# Side-chain recognition between a nanobody and a kinase association domain

The target is a eukaryotic protein containing a calcium/calmodulin-dependent protein kinase II association domain.

Target sequence: MSPNNVETELIELNQKLLNGIAAGNYELYESLIDASITCFEPEAVGHLVEGHEFHKYYFDLPTSSNPVNTTMVRPHVRLLGEDAAVVCYARLTQTLDEDGAPTTAFCEETRVWQKVAGLWKNVHVHRSVN

Starting nanobody, numbered sequentially along the chain: QVQLVESGGGLVQAGGSLRLSCAASGRTSGILTMAWFRQAPGKEREFVAAVLLRVLTVYADSVKGRFTISRDNAKNTVFLQMNSLKPEDTAVYYCAAIKTIYPGGGPGADYYWGQGTQVTVSS

A model of the two together, with the target as the first chain:
């Protein structure tokens, strides 16, 4: 597969992951992550968290039926040989708050993807907010 | 939206103990992390301890082994048991709650802060 095809595939997988997260689809999320994923996220208050258990609690929260739109702004893919890549972007999320008012949220994400048994898996995420 | 009320601060002699509590009320759905921070006069606010993701406890190195954090998830209440207190633990202790914007983890997180409770450790 050419580098452009791999980069396109990774952008599509990353968008699929973000859409699955927004929809509360844990089965899809789990299928795209490595079981021992490492995470820096704002909710972890600067601590590195390991394992899918961290994100399961996000999906166990009561869900809203409010529509969610997730955009990767200017995504960049850096291939690290044939079996790994870094995907970087600003993540823009548009939805409604608890009062039904429109909200827009912004963060930066760096995700490391690795081929695991022939399948791309997200193995690390760093999410920061300003 | 979310209101945090701390209690349990006060004056104590070095080597003593205090137990802080913080109750969250209001729109508490989506609170994943509850934490304690502290700020001494003229210093930056610093992390003390947290219950991450409703289950994982983490501590600043300076308090490890002396402080114990716990959380009642049903009541959205977090506790900080502070033992073997030292004068350098003197600070205003702030409760924090970190709420996700939407299920499955959003790009941002809303931080909510209490008004703080004073802890003073005399030598």
């Amino acid at each position: 597969m050419s580098p452009n095809n791999v980069e396109t595939e990774l952008i599509e997988l990353n968008q699929k992951l973000l859409n699955g997260i927004a929809a509360g689809n844990y089965e899809l999320y789990e299928s795209l992550i490595d079981a021992s994923i490492t995470c820096f996220e704002p909710e972890a208050v600067g601590h590195l968290v390991e394992g899918h258990e961290f994100h399961k609690y996000y999906f166990d929260l009561p869900t809203s039926s409010n529509p969610v739109n997730t955009t990767m702004v200017r995504p960049h893919v850096r291939l690290l040989g044939e079996d790994a890549a870094v995907v970087c972007y600003a993540r823009l999320t548009q939805t409604l708050d608890e009062d039904g008012a429109p909200t827009t949220a912004f963060c930066e994400e760096t995700r490391v993807w690795q081929k695991v048994a022939g399948l791309w898996k997200n193995v690390h995420v760093h999410r920061s907010v300003n | 939206q979310v209101q945090l009320v701390e209690s349990g601060g006060g004056l104590v002699q070095a080597g003593g103990s205090l137990r802080l509590s913080c109750a969250a009320s209001g729109r508490t759905s989506g609170i994943l992390t509850m934490a304690w921070f502290r700020q001494a006069p003229g210093k930056e606010r610093e992390f003390v301890a947290a219950v991450l993701l409703r289950v994982l406890t983490v501590y600043a190195d300076s308090v490890k082994g002396r402080f114990t954090i716990s959380r009642d998830n049903a009541k959205n209440t977090v506790f900080l048991q502070m033992n073997s207190l030292k004068p350098e633990d003197t600070a205003v202790y702030y409760c924090a709650a970190i709420k996700t914007i939407y299920p499955g983890g959003g790009p941002g997180a809303d931080y909510y802060w209490g008004q703080g409770t004073q802890v003073t450790v005399s030598s």

All structures and outcomes here are computed predictions, and none has been tested by experiment.

## 1. Y102N

Swapping in Y102N, in CDR3, leaves the nanobody's predicted binding about the same. The tyrosine rests against target T93, whereas the smaller, more polar asparagine only grazes target T93, T95 and A105. Binder T100 also loses its contact with target Y58. Since these losses are tolerated, the aromatic ring appears to contribute little overall. The starting design remains the running best.

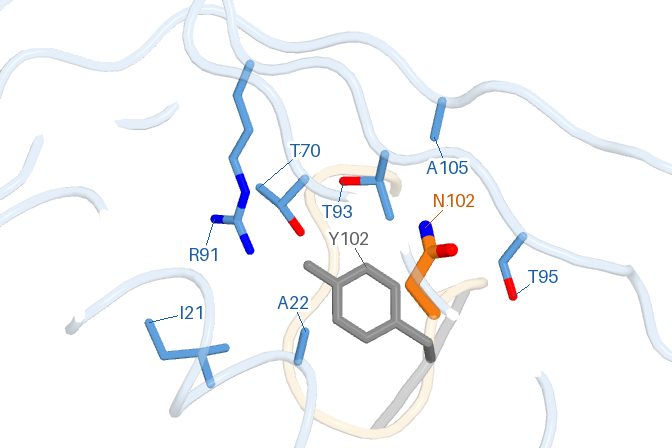
Y102N is shown with target T93, T95 and A105, with the old side chain in gray, the new one in orange and target residues in blue. Each close-up shows one of several predicted models, with close polar atoms joined by dashes; only those that persist from model to model count as bonds in the text.

## 2. T33I

The T33I variant, altered in CDR1, is predicted to bind the target far worse. Binder T33 forms a hydrogen bond to the backbone of target E43. Isoleucine keeps the branched shape but is larger and has no hydroxyl, and the variant cannot be placed on the target with confidence. The missing bond or the added bulk may be responsible. T33 stays.

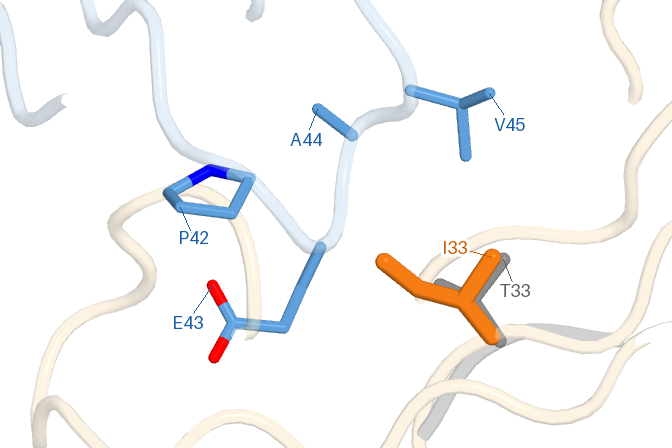
T33I is laid onto the earlier design's pose beside target P42, E43, A44 and V45.

## 3. P107A

Assessed for binding, the CDR3 variant P107A is predicted to be stronger than the running best. Proline lies against target R91, T93, A105 and C107, on the target's strands, and alanine keeps only the contact with T93. The contacts therefore do not explain the gain. One possibility is that removing the proline ring frees the backbone and lets the loop settle with less strain. P107A is carried forward.

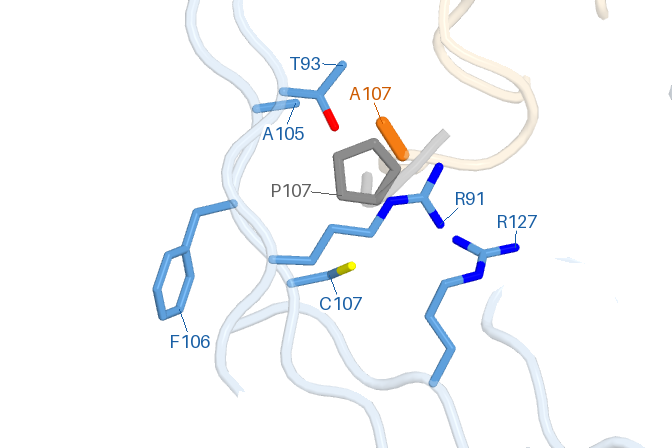
P107A is shown with target R91, T93, A105 and C107.

## 4. T33S

The modelled interaction suffers greatly with T33S in CDR1. Serine retains a hydroxyl that could, in principle, reproduce threonine's hydrogen bond to the target E43 backbone, yet no reliable binding arrangement emerges. Taken with T33I, this suggests that neither a hydroxyl nor branching is enough alone. Threonine's methyl group may hold its hydroxyl in the orientation the bond needs. The mutation is dropped.

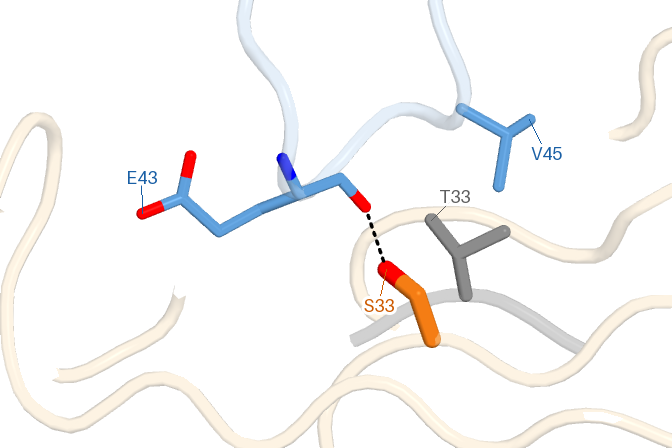
T33S is shown beside target E43 and V45.

## 5. Y111F

With Y111F in CDR3, the binder is expected to hold the target more firmly. Tyrosine makes a hydrogen bond to the backbone of target P42, while phenylalanine, lacking the hydroxyl, packs against that proline instead. Aromatic rings pair well with proline rings, and a hydroxyl must give up water to bond at an interface, so the nonpolar contact may be the better bargain. Y111F joins P107A in the running best.

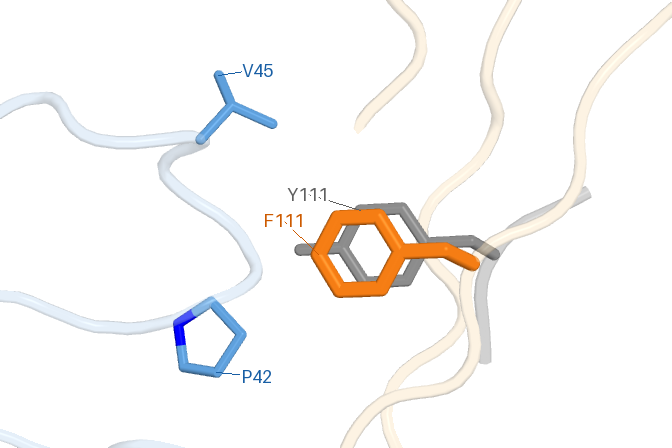
Y111F is shown with target P42 and V45.

## 6. A109V

Relative to the running best, A109V in CDR3 makes the predicted interaction weaker. Alanine sits against target P42, and valine reaches target E43 and V129 as well. Binder Y102 also gains contacts with target T95 and T103. However, binder T100 no longer packs against target E43, and binder F111 leaves target P42. The larger side chain seems to make its contacts at the expense of more useful ones nearby. A109 is kept.

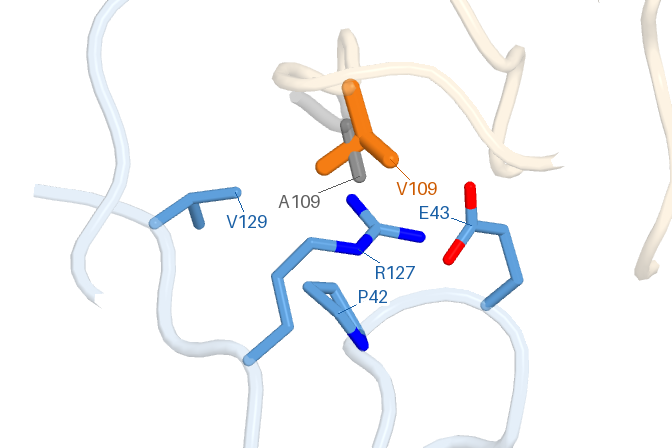
A109V is shown among target P42, E43, R127 and V129.

## 7. T100S

Swapping in T100S, in CDR3, leaves the nanobody a weaker predicted binder. Threonine hydrogen-bonds to target E43 and lies against both E43 and Y58 of the target. Serine preserves the interactions with E43 but loses Y58. The likely cost is the missing methyl group, which offers a nonpolar surface to the aromatic ring. T100 remains.

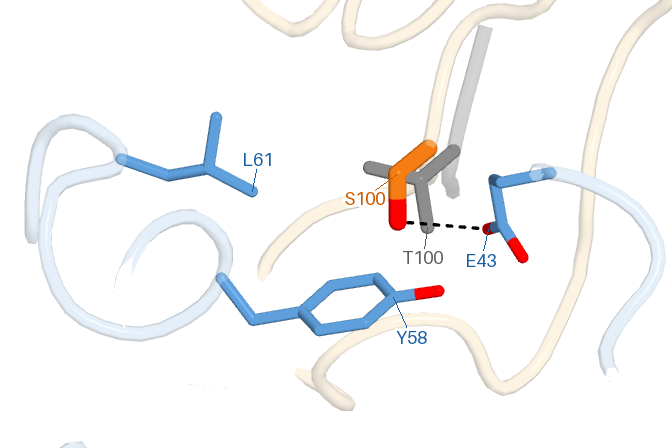
T100S is shown with target E43, Y58 and L61.

## 8. A109L

The A109L variant is computed to bind the target worse. Despite its size, leucine at this CDR3 position contacts only target P42, as alanine does. Elsewhere, binder R54 gains a hydrogen bond and packing with target Y57, and binder Y102 meets target T95. Against this, binder T100 loses its hydrogen bond and packing with target E43, and binder A107 parts from target T93. As with valine, extra bulk appears to displace the loop, and the mutation is not retained.

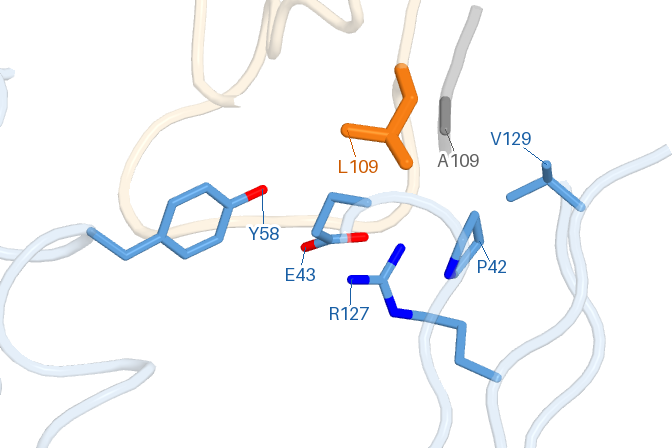
A109L is shown with target P42, E43, Y58 and V129.

## 9. A109S

When the A109S variant is assessed, its predicted binding falls far below that of the running best. Serine exchanges alanine's packing against target P42 for hydrogen bonds to target E43 and R127. Binder Y102 gains contacts with target T93 and T95, and binder A107 with target A105, but binder T100 loses both its bond and its packing with E43.

The new hydroxyl may compete with T100 for that glutamate. Valine, leucine and serine all disturb this pairing, which suggests that alanine suits the site by being both small and nonpolar. The running best is unchanged.

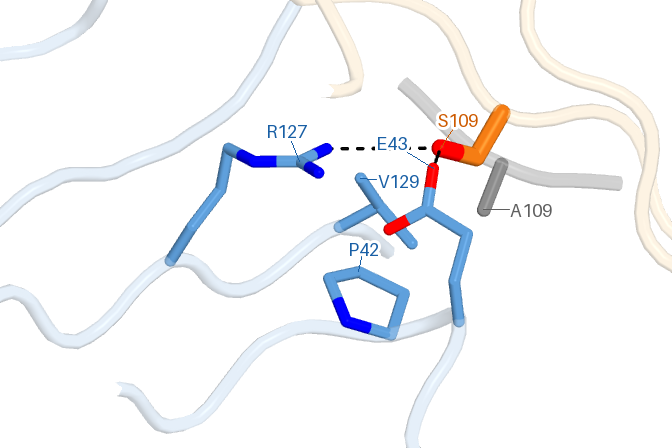
A109S is shown beside target P42, E43 and R127.

## 10. F111L

The predicted interaction suffers with F111L in CDR3. Phenylalanine rests on target P42, whereas leucine finds no lasting contact with the target. Hydrophobic character alone thus seems insufficient, and the reach and flat face of the ring probably matter. F111 stays, favored over both tyrosine and leucine.

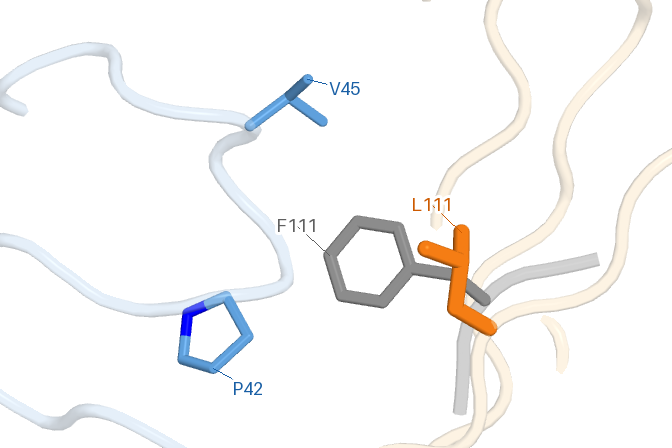
F111L is shown with target P42 and V45.

## 11. P103H

With P103H in CDR3, the modelled binder holds the target less firmly. Proline only brushes target S64, V68, T93 and T95. Histidine forms a hydrogen bond to the backbone of target P62 and leans on target T63, so the contacts alone do not account for the decline. Proline's rigidity may support the loop here, even though it is dispensable at binder position 107. P103 is retained.

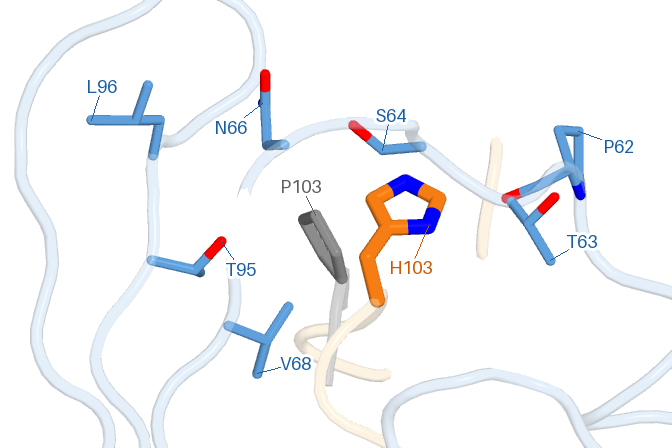
P103H is shown with target P62, T63, S64, V68 and T95.

## 12. L53Y

Relative to the running best, L53Y in CDR2 makes the computed interaction stronger. Leucine touches target F54 and Y58. Tyrosine keeps these contacts, extends to target E43, A44, V49 and H55, and hydrogen-bonds to target E41. Binder R54 also comes to rest on target Y57, while binder L32 loses target L61.

The ring appears to fill a partly aromatic hollow that leucine underfills, with a carboxylate available to accept a bond from its hydroxyl. L53Y is carried forward with P107A and Y111F.

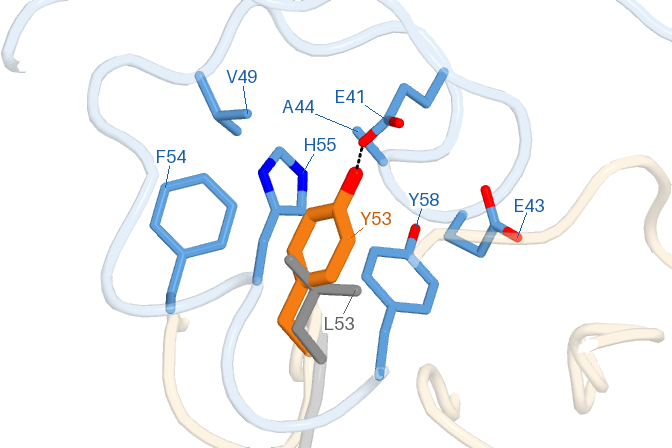
L53Y is shown among target E41, E43, A44, V49, F54, H55 and Y58.

## 13. G104S

Swapping in G104S, in CDR3, leaves an about equally good predicted binder. The glycine backbone hydrogen-bonds to the backbone of target Y58, whereas serine makes only glancing contact with target I21 and Y58. Either that bond contributes little or its loss is offset in a way the contacts do not reveal. The running best keeps G104.

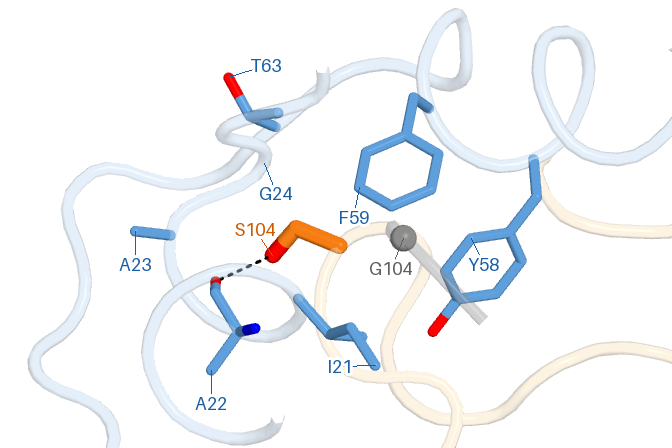
G104S is shown with target I21, Y58 and F59.

## 14. G30I

The G30I variant, altered in CDR1, is expected to bind the target far worse. Glycine just skims target L61, and isoleucine establishes no stable contact of its own. Binder L32 regains target L61, but binder Y53 loses target A44 and Y58, and binder A109 loses target P42. Glycine may permit a backbone shape that a bulky, branched residue cannot adopt, with effects spreading to the other loops. The mutation is dropped.

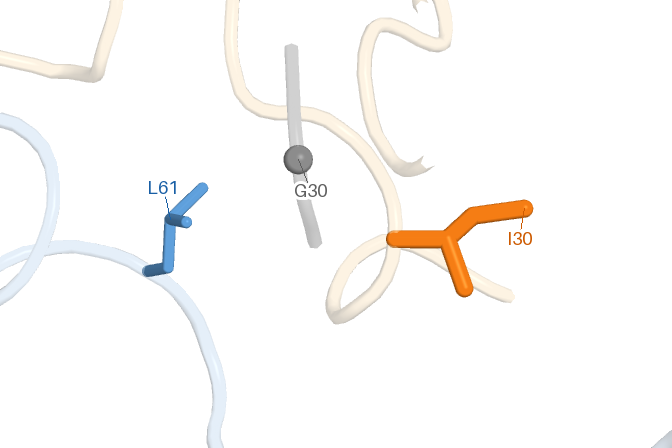
G30I is shown beside target L61.

## 15. I98M

Assessed against the running best, the CDR3 variant I98M is predicted to bind much less strongly. Isoleucine lies against target E43, and methionine keeps that contact while adding target V45. Meanwhile, binder T100 loses its hydrogen bond to target E43, and binder A109 its contact with target P42. The compact, branched isoleucine may brace this region in a way the longer, flexible methionine cannot. I98 stays.

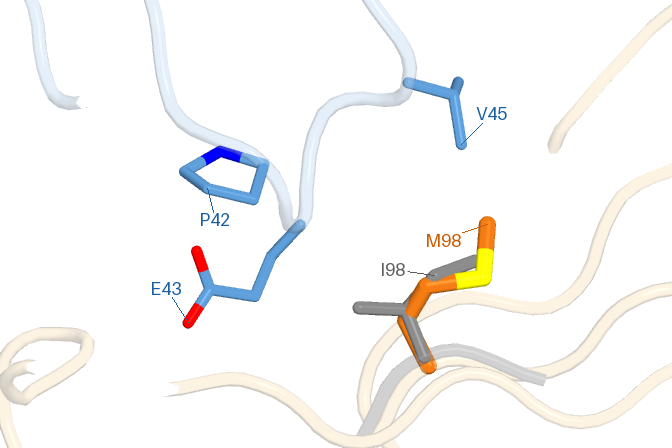
I98M is shown with target P42, E43 and V45.

## 16. T33K

The computed interaction suffers severely with T33K in CDR1. Threonine's hydrogen bond is to the backbone of target E43, and a long, charged lysine is probably a poor fit for that close approach, even beside an acidic residue. As with isoleucine and serine, the variant's placement is too uncertain for new contacts to be read. T33 is kept.

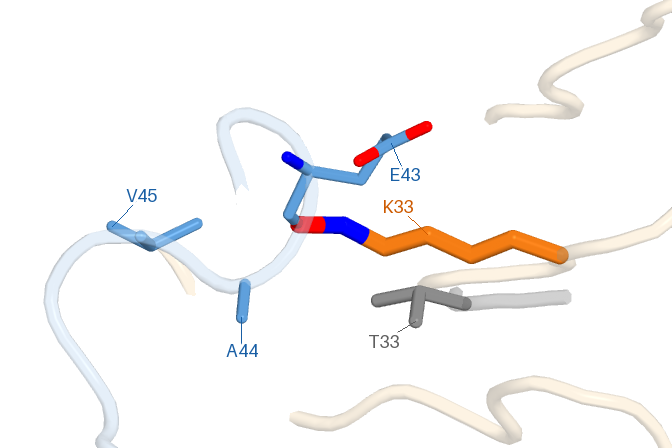
T33K is shown with target E43, A44 and V45.

## The resulting design and what the target favors

The best design overall carries L53Y, P107A and Y111F. It is predicted to bind far better than the starting nanobody, with moderate confidence in the modelled interface.

Final sequence: QVQLVESGGGLVQAGGSLRLSCAASGRTSGILTMAWFRQAPGKEREFVAAVLYRVLTVYADSVKGRFTISRDNAKNTVFLQMNSLKPEDTAVYYCAAIKTIYPGGGAGADFYWGQGTQVTVSS

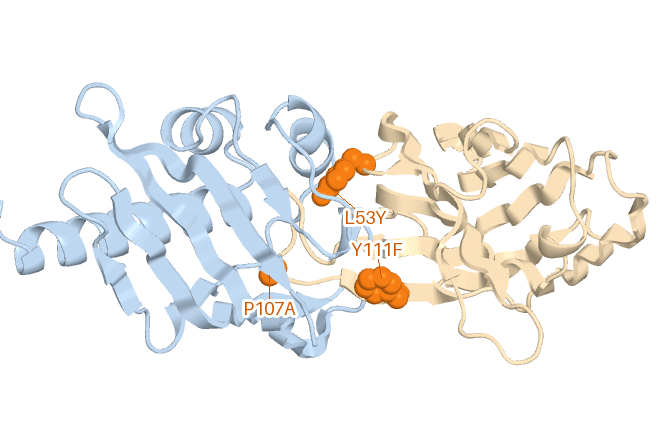
The final complex is shown with the target in pale blue, the binder in pale orange and the side chains of L53Y, P107A and Y111F as orange spheres.

The predictions favor a binder that fits closely around target E41 to V45 and the aromatic helix face bearing target F54, Y57 and Y58. Tyrosine at binder position 53 links these surfaces. Target E43 is best served by threonine at binder position 33 for its backbone, isoleucine at 98, and threonine at 100, which also reaches target Y58. Target P42 favors nonpolar partners: a small alanine at binder position 109 and a phenylalanine ring at 111.

Around this core, binder F37, F47, L52 and V58 cover target A44, V45 and H47, while binder R27 and K99 form salt bridges with the acidic target loop at E98 and D99. These positions are not varied, so their importance is untested.

Loop shape appears to matter too, since the predictions favor glycine at binder position 30, proline at 103 and alanine at 107, while tolerating the mutations tried at 102 and 104. They disfavor replacing binder T33, adding bulk or a hydroxyl at 109, and trimming T100 or F111. Above all, they disfavor new contacts gained at the expense of the existing fit around target P42 and E43.